Single and paired substitutions in a nanobody against an acyl-CoA thioesterase

The target is an acyl-CoA thioesterase from Bacillales; the sequence shown may be one domain of it.

Target: MAYSETTIEVRYAETDQMGVVYHANYLAWLEIGRKNFMDDLHLSYYEMEQEGYFMPVLDVSLHYVSPLRYGQNAVVRTWLKGYDGIRTIYGYEVRIEKTGHIALIGETKHACVRKDNFKPVAMRRVLKKWDNKYQELIKAGSEG

Starting nanobody (VHH), numbered sequentially along the chain shown: EVQLVESGGGLVQAGGSLRLSCVASGITKPALFLAWYRQPPGNERDWVATIAYGRGYYADSVKGRFTVSRDNAKNTLYLQMNSLEPEDTATYYCWDLLRDIWGQGTLVTVSS

Predicted structure:
Amino acid sequence: MAYSETTIEVRYAETDQMGVVYHANYLAWLEIGRKNFMDDLHLSYYEMEQEGYFMPVLDVSLHYVSPLRYGQNAVVRTWLKGYDGIRTIYGYEVRIEKTGHIALIGETKHACVRKDNFKPVAMRRVLKKWDNKYQELIKAGSEG
Amino acid sequence: EVQLVESGGGLVQAGGSLRLSCVASGITKPALFLAWYRQPPGNERDWVATIAYGRGYYADSVKGRFTVSRDNAKNTLYLQMNSLEPEDTATYYCWDLLRDIWGQGTLVTVSS
């Protein structure tokens, strides 16, 4: 299964009074991982939006396993968990770089809409470049 | 299992109004994106309206005449249809985009 990894240095501003990364800040890291995953495929949100489409988040699921702290690095692993030509599901694993321990397991679900009126559209019909790449990834995963 | 059931269709004269309902059952989270589609006799389903992030979005053909809304306490999506025209005659379906679940449809007939 193809995946991207992104290393993030924990910033002091991202920690809370308990001395750990505040739970909401992980969402920003997942976004960075997702962007880098698309970059590795030569795809971008910027290009998608220039073509007239948004890819809103429909659902987020996070499971917090162990904390991350200032002075540590996080490794965000991102992959395509599911794709049916209409909906896209990304999977995430955040690990503490030095120890390899899992800090968080996550999933985000997305669909494509027209930028101007939020009409739902099938990515396979309107974003052929994305569809071709994601179909390849899902096919390779199911055969492997 | 999530199920969607539409109701409120019927026969109405041109210029009249109807309110359609779509009741969702079996959900553990409210759907973020819900949509109304319609299928005119002998034609494909056409997009009518979406409710997303608490806001309504509309096809040009219905803008200003139709209003989409929801009542999360009742797990119900509504479509208020005003100033109905014969070309609004169709079977109306609701769709949960995330779960890819359609209702069975409710027929609206607008007579001239």

The structures and every effect on binding described here were computed by a structure prediction model; they are plausible estimates, and none has been measured.

Design 1. Two CDR2 substitutions were made together in the starting nanobody, the first parent: Y to W at position 53 and Y to L at position 57. Y53 packed against P56 in a target loop, and its side chain hydrogen-bonded to the backbone of V57. Y57 lay against N117 and F118, in another target loop. The predicted outcome of the pair was a large loss of binding to the target, and the parent was kept. Neither W53 nor L57 was placed reliably in the model, so no replacement contacts can be described. Tryptophan lacks the hydroxyl group of tyrosine, which may have contributed, but the pair does not show which substitution did the harm.

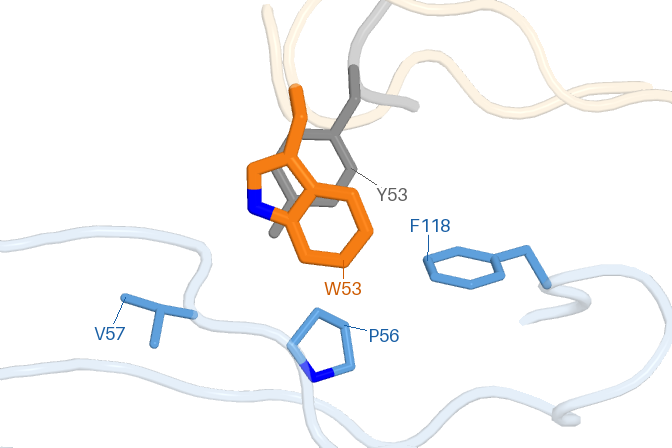
Close-up of Y53W, with the old side chain in gray, the new one in orange and target residues P56, V57 and F118 in blue. Only one of the repeated predictions is pictured each time, with dashes for its possible hydrogen bonds; the description keeps to bonds found in a majority of the models.

Design 2. This design combined A to I at position 52 with R to K at position 55, both in CDR2. In the parent, A52 made a small hydrophobic contact with F118 of the target, while R55 had no lasting contact with it. What the pair did, basically, was boost predicted binding, and the doubly substituted design became the parent. I52 now packed against P56 and L58, whereas K55, like R55 before it, found no steady partner. Some contacts were given up elsewhere: F33 with F118, Y53 with P56 and L97 with L58. The larger hydrophobic side chain of isoleucine probably explains its new contacts, although the gain belongs to the pair and cannot be assigned to position 52 alone.

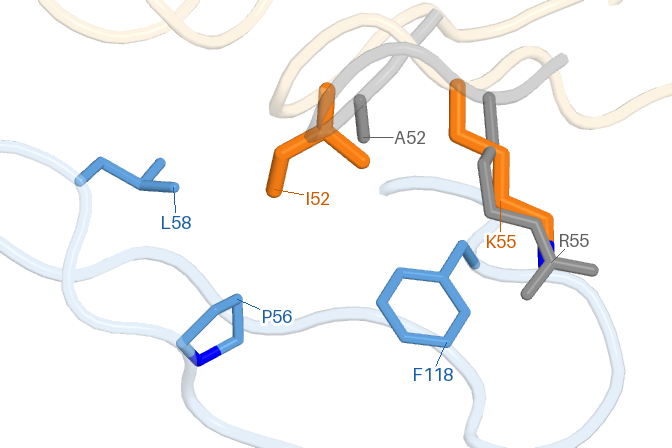
Close-up of A52I and R55K, with target residues P56, L58 and F118.

Design 3. Y to L at position 57 was made together with L to Q at position 97 in CDR3. Y57 still packed against N117 and F118, and L97 packed against A111 and P120 in the target's loops. With both substitutions made, the binder was predicted to grip the target far more loosely than the parent did, and the parent stayed in place. The model gave no dependable position for either new side chain. Glutamine is polar and would be expected to suit the surface formed by A111 and P120 less well than leucine, but the separate contributions of the two substitutions remain unknown.

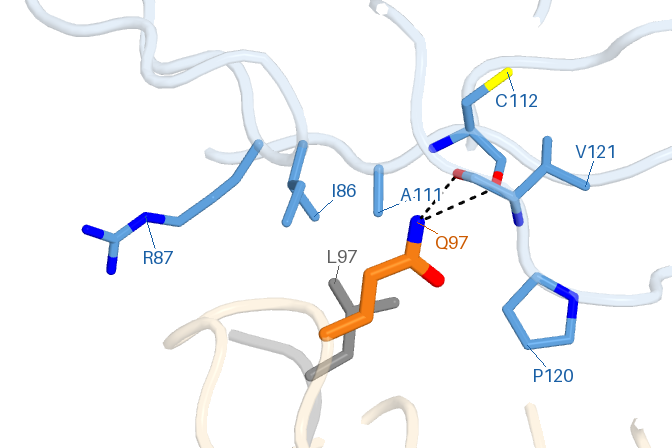
Close-up of L97Q, with target residues I86, R87, A111, C112, P120 and V121.

Design 4. The single substitution was R to N at position 99 in CDR3. R99 made only marginal contact with R87, a loop residue of the target that also carries a positive charge. Against the parent, the R99N variant was predicted to lose on affinity, and it was not carried forward. N99 remained at the edge of R87, much as the arginine had. The visible changes were elsewhere: L32 lost its packing on L58, F33 on P120 and I52 on P56. Those losses are consistent with the poorer prediction, but the local contacts do not explain how position 99 caused them.

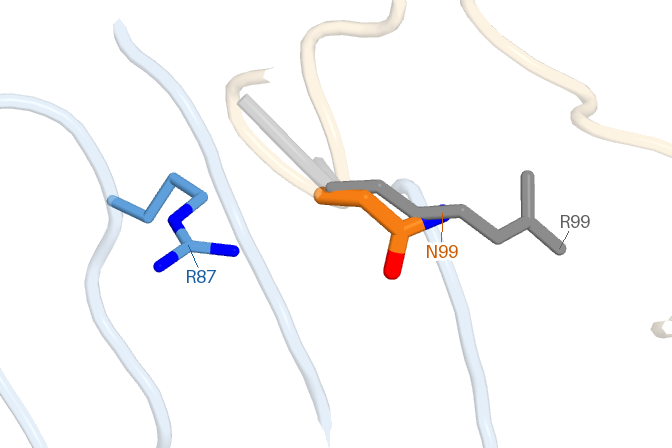
Close-up of R99N, with target residue R87.

Design 5. Y to G at position 57 was tested alone, removing the whole aromatic side chain that had packed against N117 and F118. For predicted binding to the target, Y57G was beneficial, and the design became the new parent. G57 itself only grazed N117 and F118. Its CDR2 neighbors moved into closer contact with the same loop: T50 packed on F118 and formed a side-chain hydrogen bond to that residue's backbone, and I52 also packed on F118. L97 lost its contact with P120. The new contacts with F118 may have more than repaid the loss of the tyrosine's own packing.

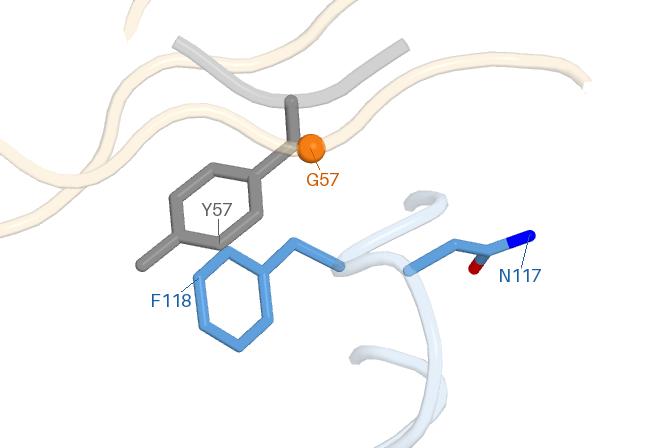
Close-up of Y57G, with target residues N117 and F118.

Design 6. G to S at position 57 added a small polar side chain where the parent's glycine had only slight contact with N117 and F118. The predicted outcome of G57S was a large loss of binding to the target, so glycine was retained. S57 could not be placed with confidence, and no contact can be credited to it. Serine is only slightly larger than glycine, and the starting design had accommodated a much larger tyrosine here. Size alone therefore does not account for the result, and the contacts offer no other explanation.

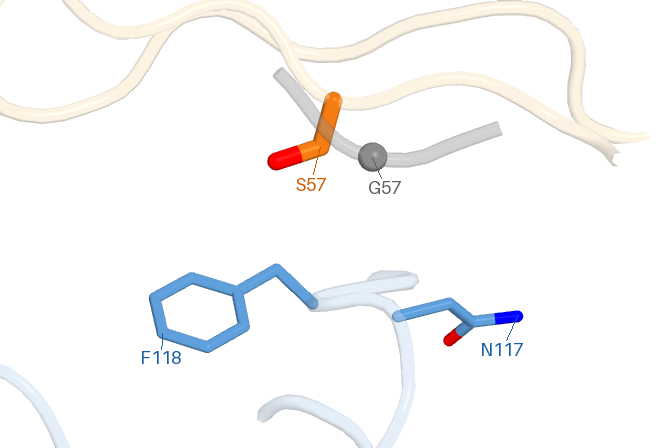
Close-up of G57S, with target residues N117 and F118.

Design 7. Y to G at position 53 removed the CDR2 side chain that packed on P56 and hydrogen-bonded to the backbone of V57. What Y53G did, basically, was leave predicted binding about as it was, and the parent was not replaced. G53 had no lasting contact with the target, and I52 lost its packing on P56 and L58 as well. The contacts alone would have suggested a cost. The near-tie implies that, in this parent, the tyrosine's packing and hydrogen bond contributed little to the predicted affinity.

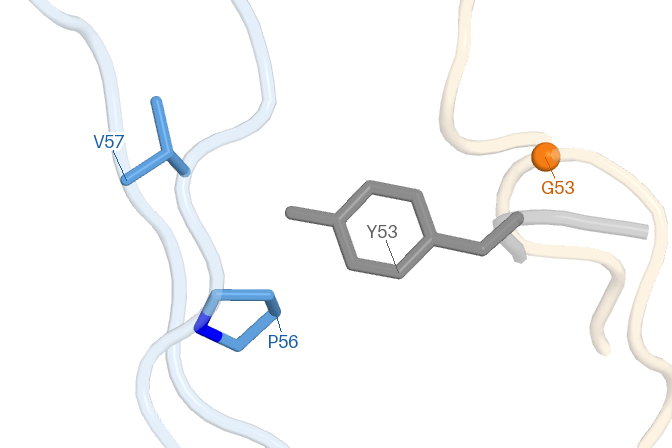
Close-up of Y53G, with target residues P56 and V57.

Design 8. Two CDR2 substitutions were combined: T to L at position 50 and Y to F at position 53. T50 packed on F118 and used its side chain to hydrogen-bond to the backbone of that residue; Y53 again contacted P56 and the backbone of V57. Once both were made, the binder was predicted to grip the target far more loosely than the parent did, and the parent was kept. L50 still packed on F118 but, being purely hydrocarbon, could not form the side-chain hydrogen bond. F53 had only faint contact with P56 and V57. L97 gained packing on L58, while L32 lost its contact with L58 and F33 lost V113 and P120. Because removing the Y53 side chain had cost little, the loss of threonine's hydrogen bond is the more likely cause, though T50L was not tested alone.

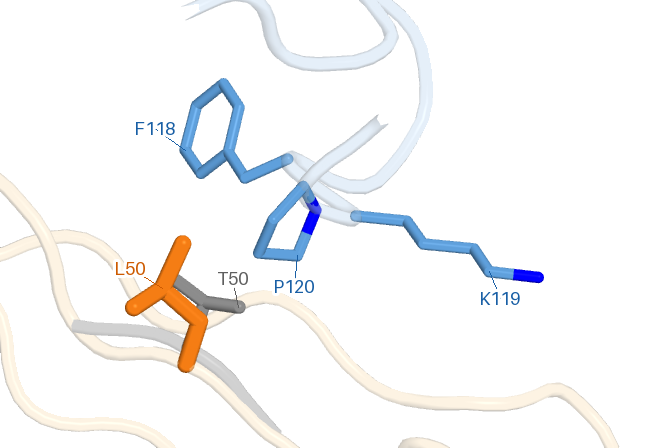
Close-up of T50L, with target residues F118, K119 and P120.

Design 9. G to L at position 57 placed a hydrophobic side chain at the CDR2 position where glycine only grazed N117 and F118. Against the parent, the G57L variant was predicted to lose heavily on affinity, and glycine was again retained. L57 had no reliable position in the model. This single substitution shows that leucine is poorly predicted at position 57 even without a second change. Bulk is not a sufficient reason, since the larger tyrosine had been tolerated in the starting design, and the contacts leave the cause open.

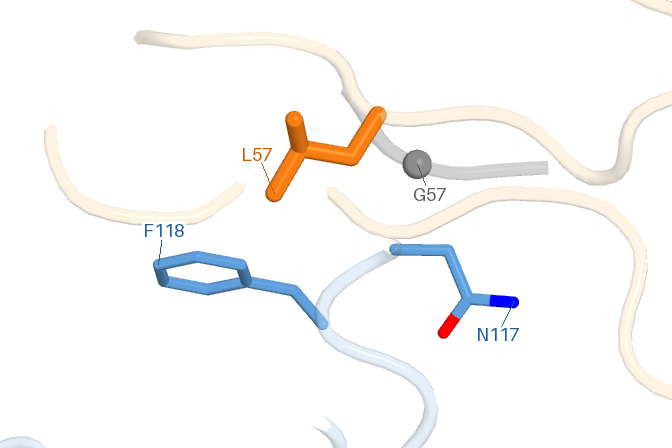
Close-up of G57L, with target residues N117 and F118.

Design 10. L to K at position 32 exchanged a hydrophobic CDR1 side chain for a positively charged one. L32 packed on L58, which lies in a strand of the target. For predicted binding to the target, L32K was approximately neutral, and the parent remained unchanged. K32 kept the contact with L58. The long hydrocarbon portion of lysine can pack against a leucine, which probably explains why the charge had little effect.

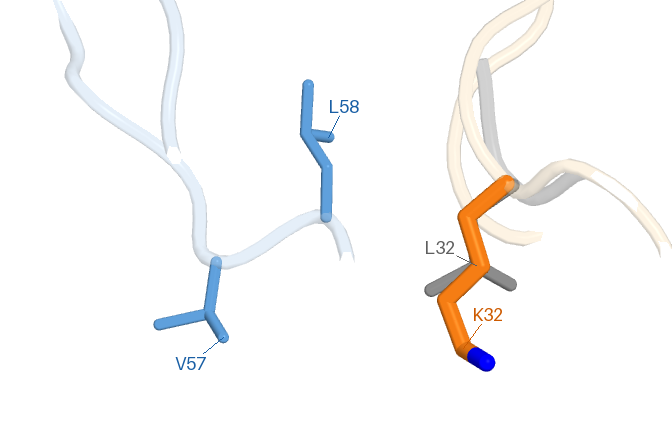
Close-up of L32K, with target residues V57 and L58.

Design 11. F to L at position 33 replaced an aromatic CDR1 side chain with a smaller aliphatic one. F33 packed on L58 and on the loop residues V113 and P120. The predicted outcome of F33L was a large gain in binding to the target, and this design became the parent. L33 itself touched less of the target, keeping only L58. In CDR3, however, L97 regained its packing on P120 and L98 began to pack on R87. The smaller side chain may have left room for these CDR3 contacts.

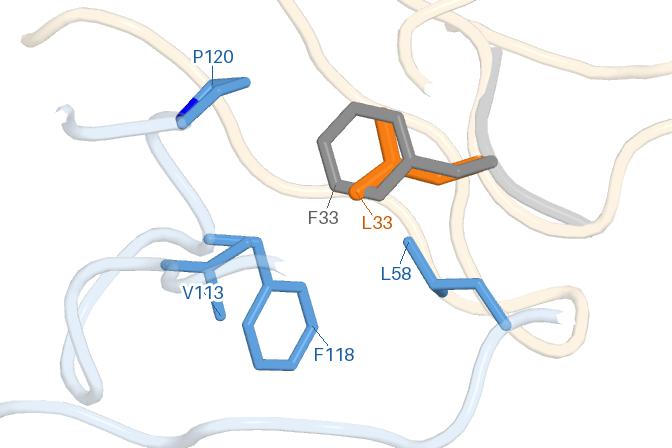
Close-up of F33L, with target residues L58, V113, F118 and P120.

Design 12. L to N at position 98 introduced a polar side chain into CDR3. L98 packed on L58 and K109, both in strands of the target, and on R87. What L98N did, basically, was reduce predicted binding, and leucine was kept. N98 held on to L58 but lost R87 and K109, and I52 also lost its contact with L58. Asparagine is shorter and more polar than leucine, so it is probably less able to pack against L58 and the hydrocarbon portions of R87 and K109.

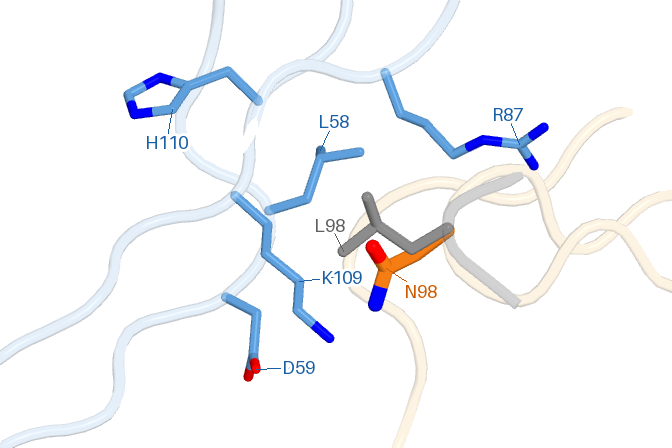
Close-up of L98N, with target residues L58, D59, R87, K109 and H110.

Design 13. I to V at position 52 shortened the CDR2 side chain that packed on P56, L58 and F118. Once I52V was made, the binder was predicted to grip the target about as tightly as the parent did, and the parent was left in place. V52 kept only F118, while Y53 gained packing on V57. Valine is one carbon smaller than isoleucine, which would account for its shorter reach; its retained contact with F118 may have helped to limit the cost.

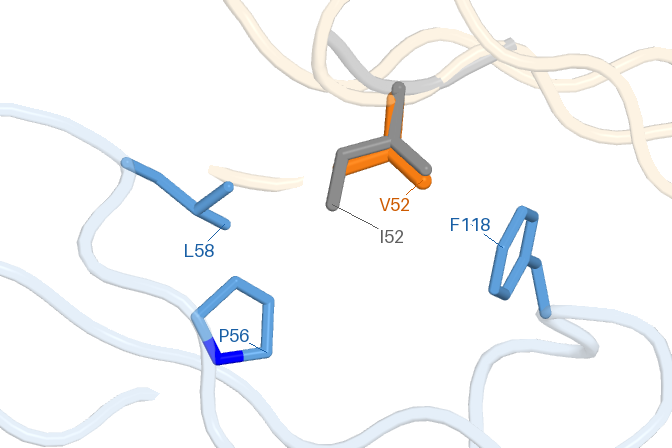
Close-up of I52V, with target residues P56, L58 and F118.

Design 14. L to R at position 32 again put a positive charge at the CDR1 position that packed on L58. Against the parent, the L32R variant was predicted roughly to tie on affinity, and it was not adopted. R32 still packed on L58. As with lysine, the hydrocarbon part of the arginine side chain can probably stand in for leucine in this contact.

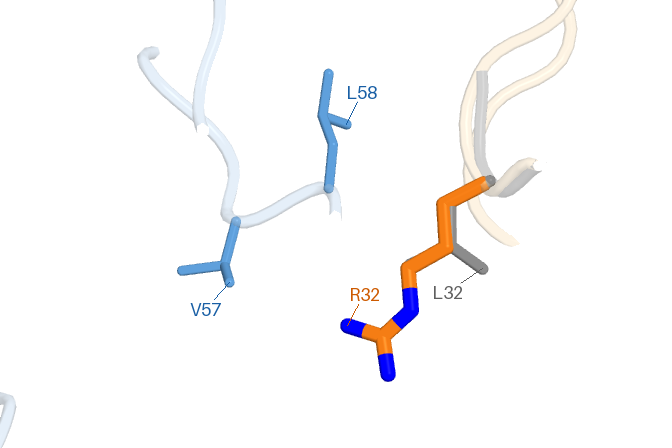
Close-up of L32R, with target residues V57 and L58.

Design 15. Y to N at position 58 in CDR2 was paired with D to E at position 100 in CDR3. Y58 only brushed N117, whereas D100 packed on R87 and formed a salt bridge with it. For predicted binding to the target, the pair was detrimental, and the parent was retained. N58 made the same slight contact as before. E100 preserved both the packing and the salt bridge but came close to D84 of the target, which is also negatively charged, and L97 lost its packing on P120. Repulsion between E100 and D84 may have contributed, although the pair does not separate the two substitutions.

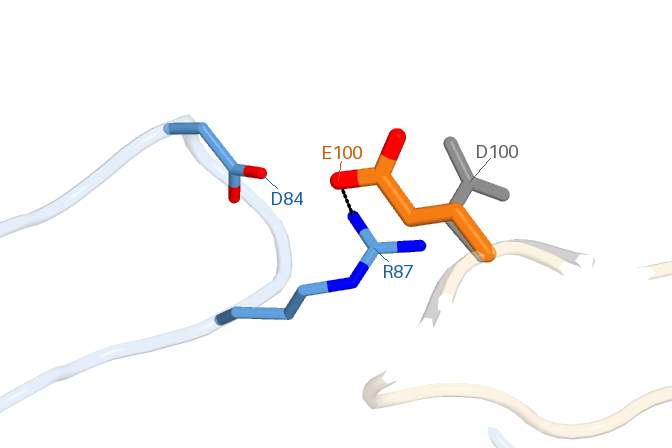
Close-up of D100E, with target residues D84 and R87.

The best design overall was the one produced by F33L. It carried A52I, R55K, Y57G and F33L relative to the starting nanobody, and its predicted binding was far better.

Final nanobody: EVQLVESGGGLVQAGGSLRLSCVASGITKPALLLAWYRQPPGNERDWVATIIYGKGGYADSVKGRFTVSRDNAKNTLYLQMNSLEPEDTATYYCWDLLRDIWGQGTLVTVSS

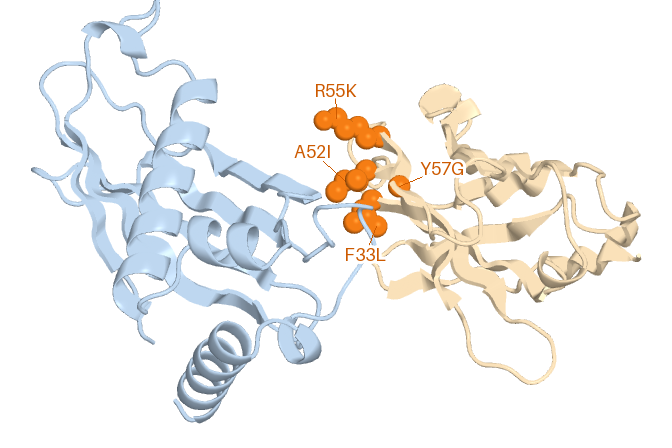
The whole final complex, with the target in pale blue, the binder in pale orange and the side chains that differ from the start as orange spheres.

Taken together, the predictions favor a binder that covers L58 with hydrophobic side chains, fits closely around F118 and P120, and matches the charges at the edges. In the final model, L32, L33, I52 and L98 of the binder all pack on L58. Leucine was clearly preferred to phenylalanine at position 33 and to asparagine at position 98. Position 32 is more permissive, since lysine and arginine kept the contact at little predicted cost, and valine served about as well as isoleucine at position 52.

Around F118, the predictions favor glycine at position 57; serine and leucine were both strongly disfavored there, for reasons the contacts do not reveal. Threonine at position 50 is best kept for its hydrogen bond to the F118 backbone, although its replacement was tested only alongside Y53F. Y53 appears dispensable, as glycine nearly matched it, but tryptophan and phenylalanine appeared only in pairs that did poorly. L97, W95 and W47 supply the packing on P120. Glutamine at position 97 is a doubtful choice, having failed only in combination with Y57L, and the two tryptophans were never varied.

For charge, the final model pairs K29 with D59 and D100 with R87. K29 was not varied, and aspartate at position 100 seems safer than glutamate, which approached D84 in a pair with a poorer prediction. R99 also merits keeping, despite its slight contact with the target.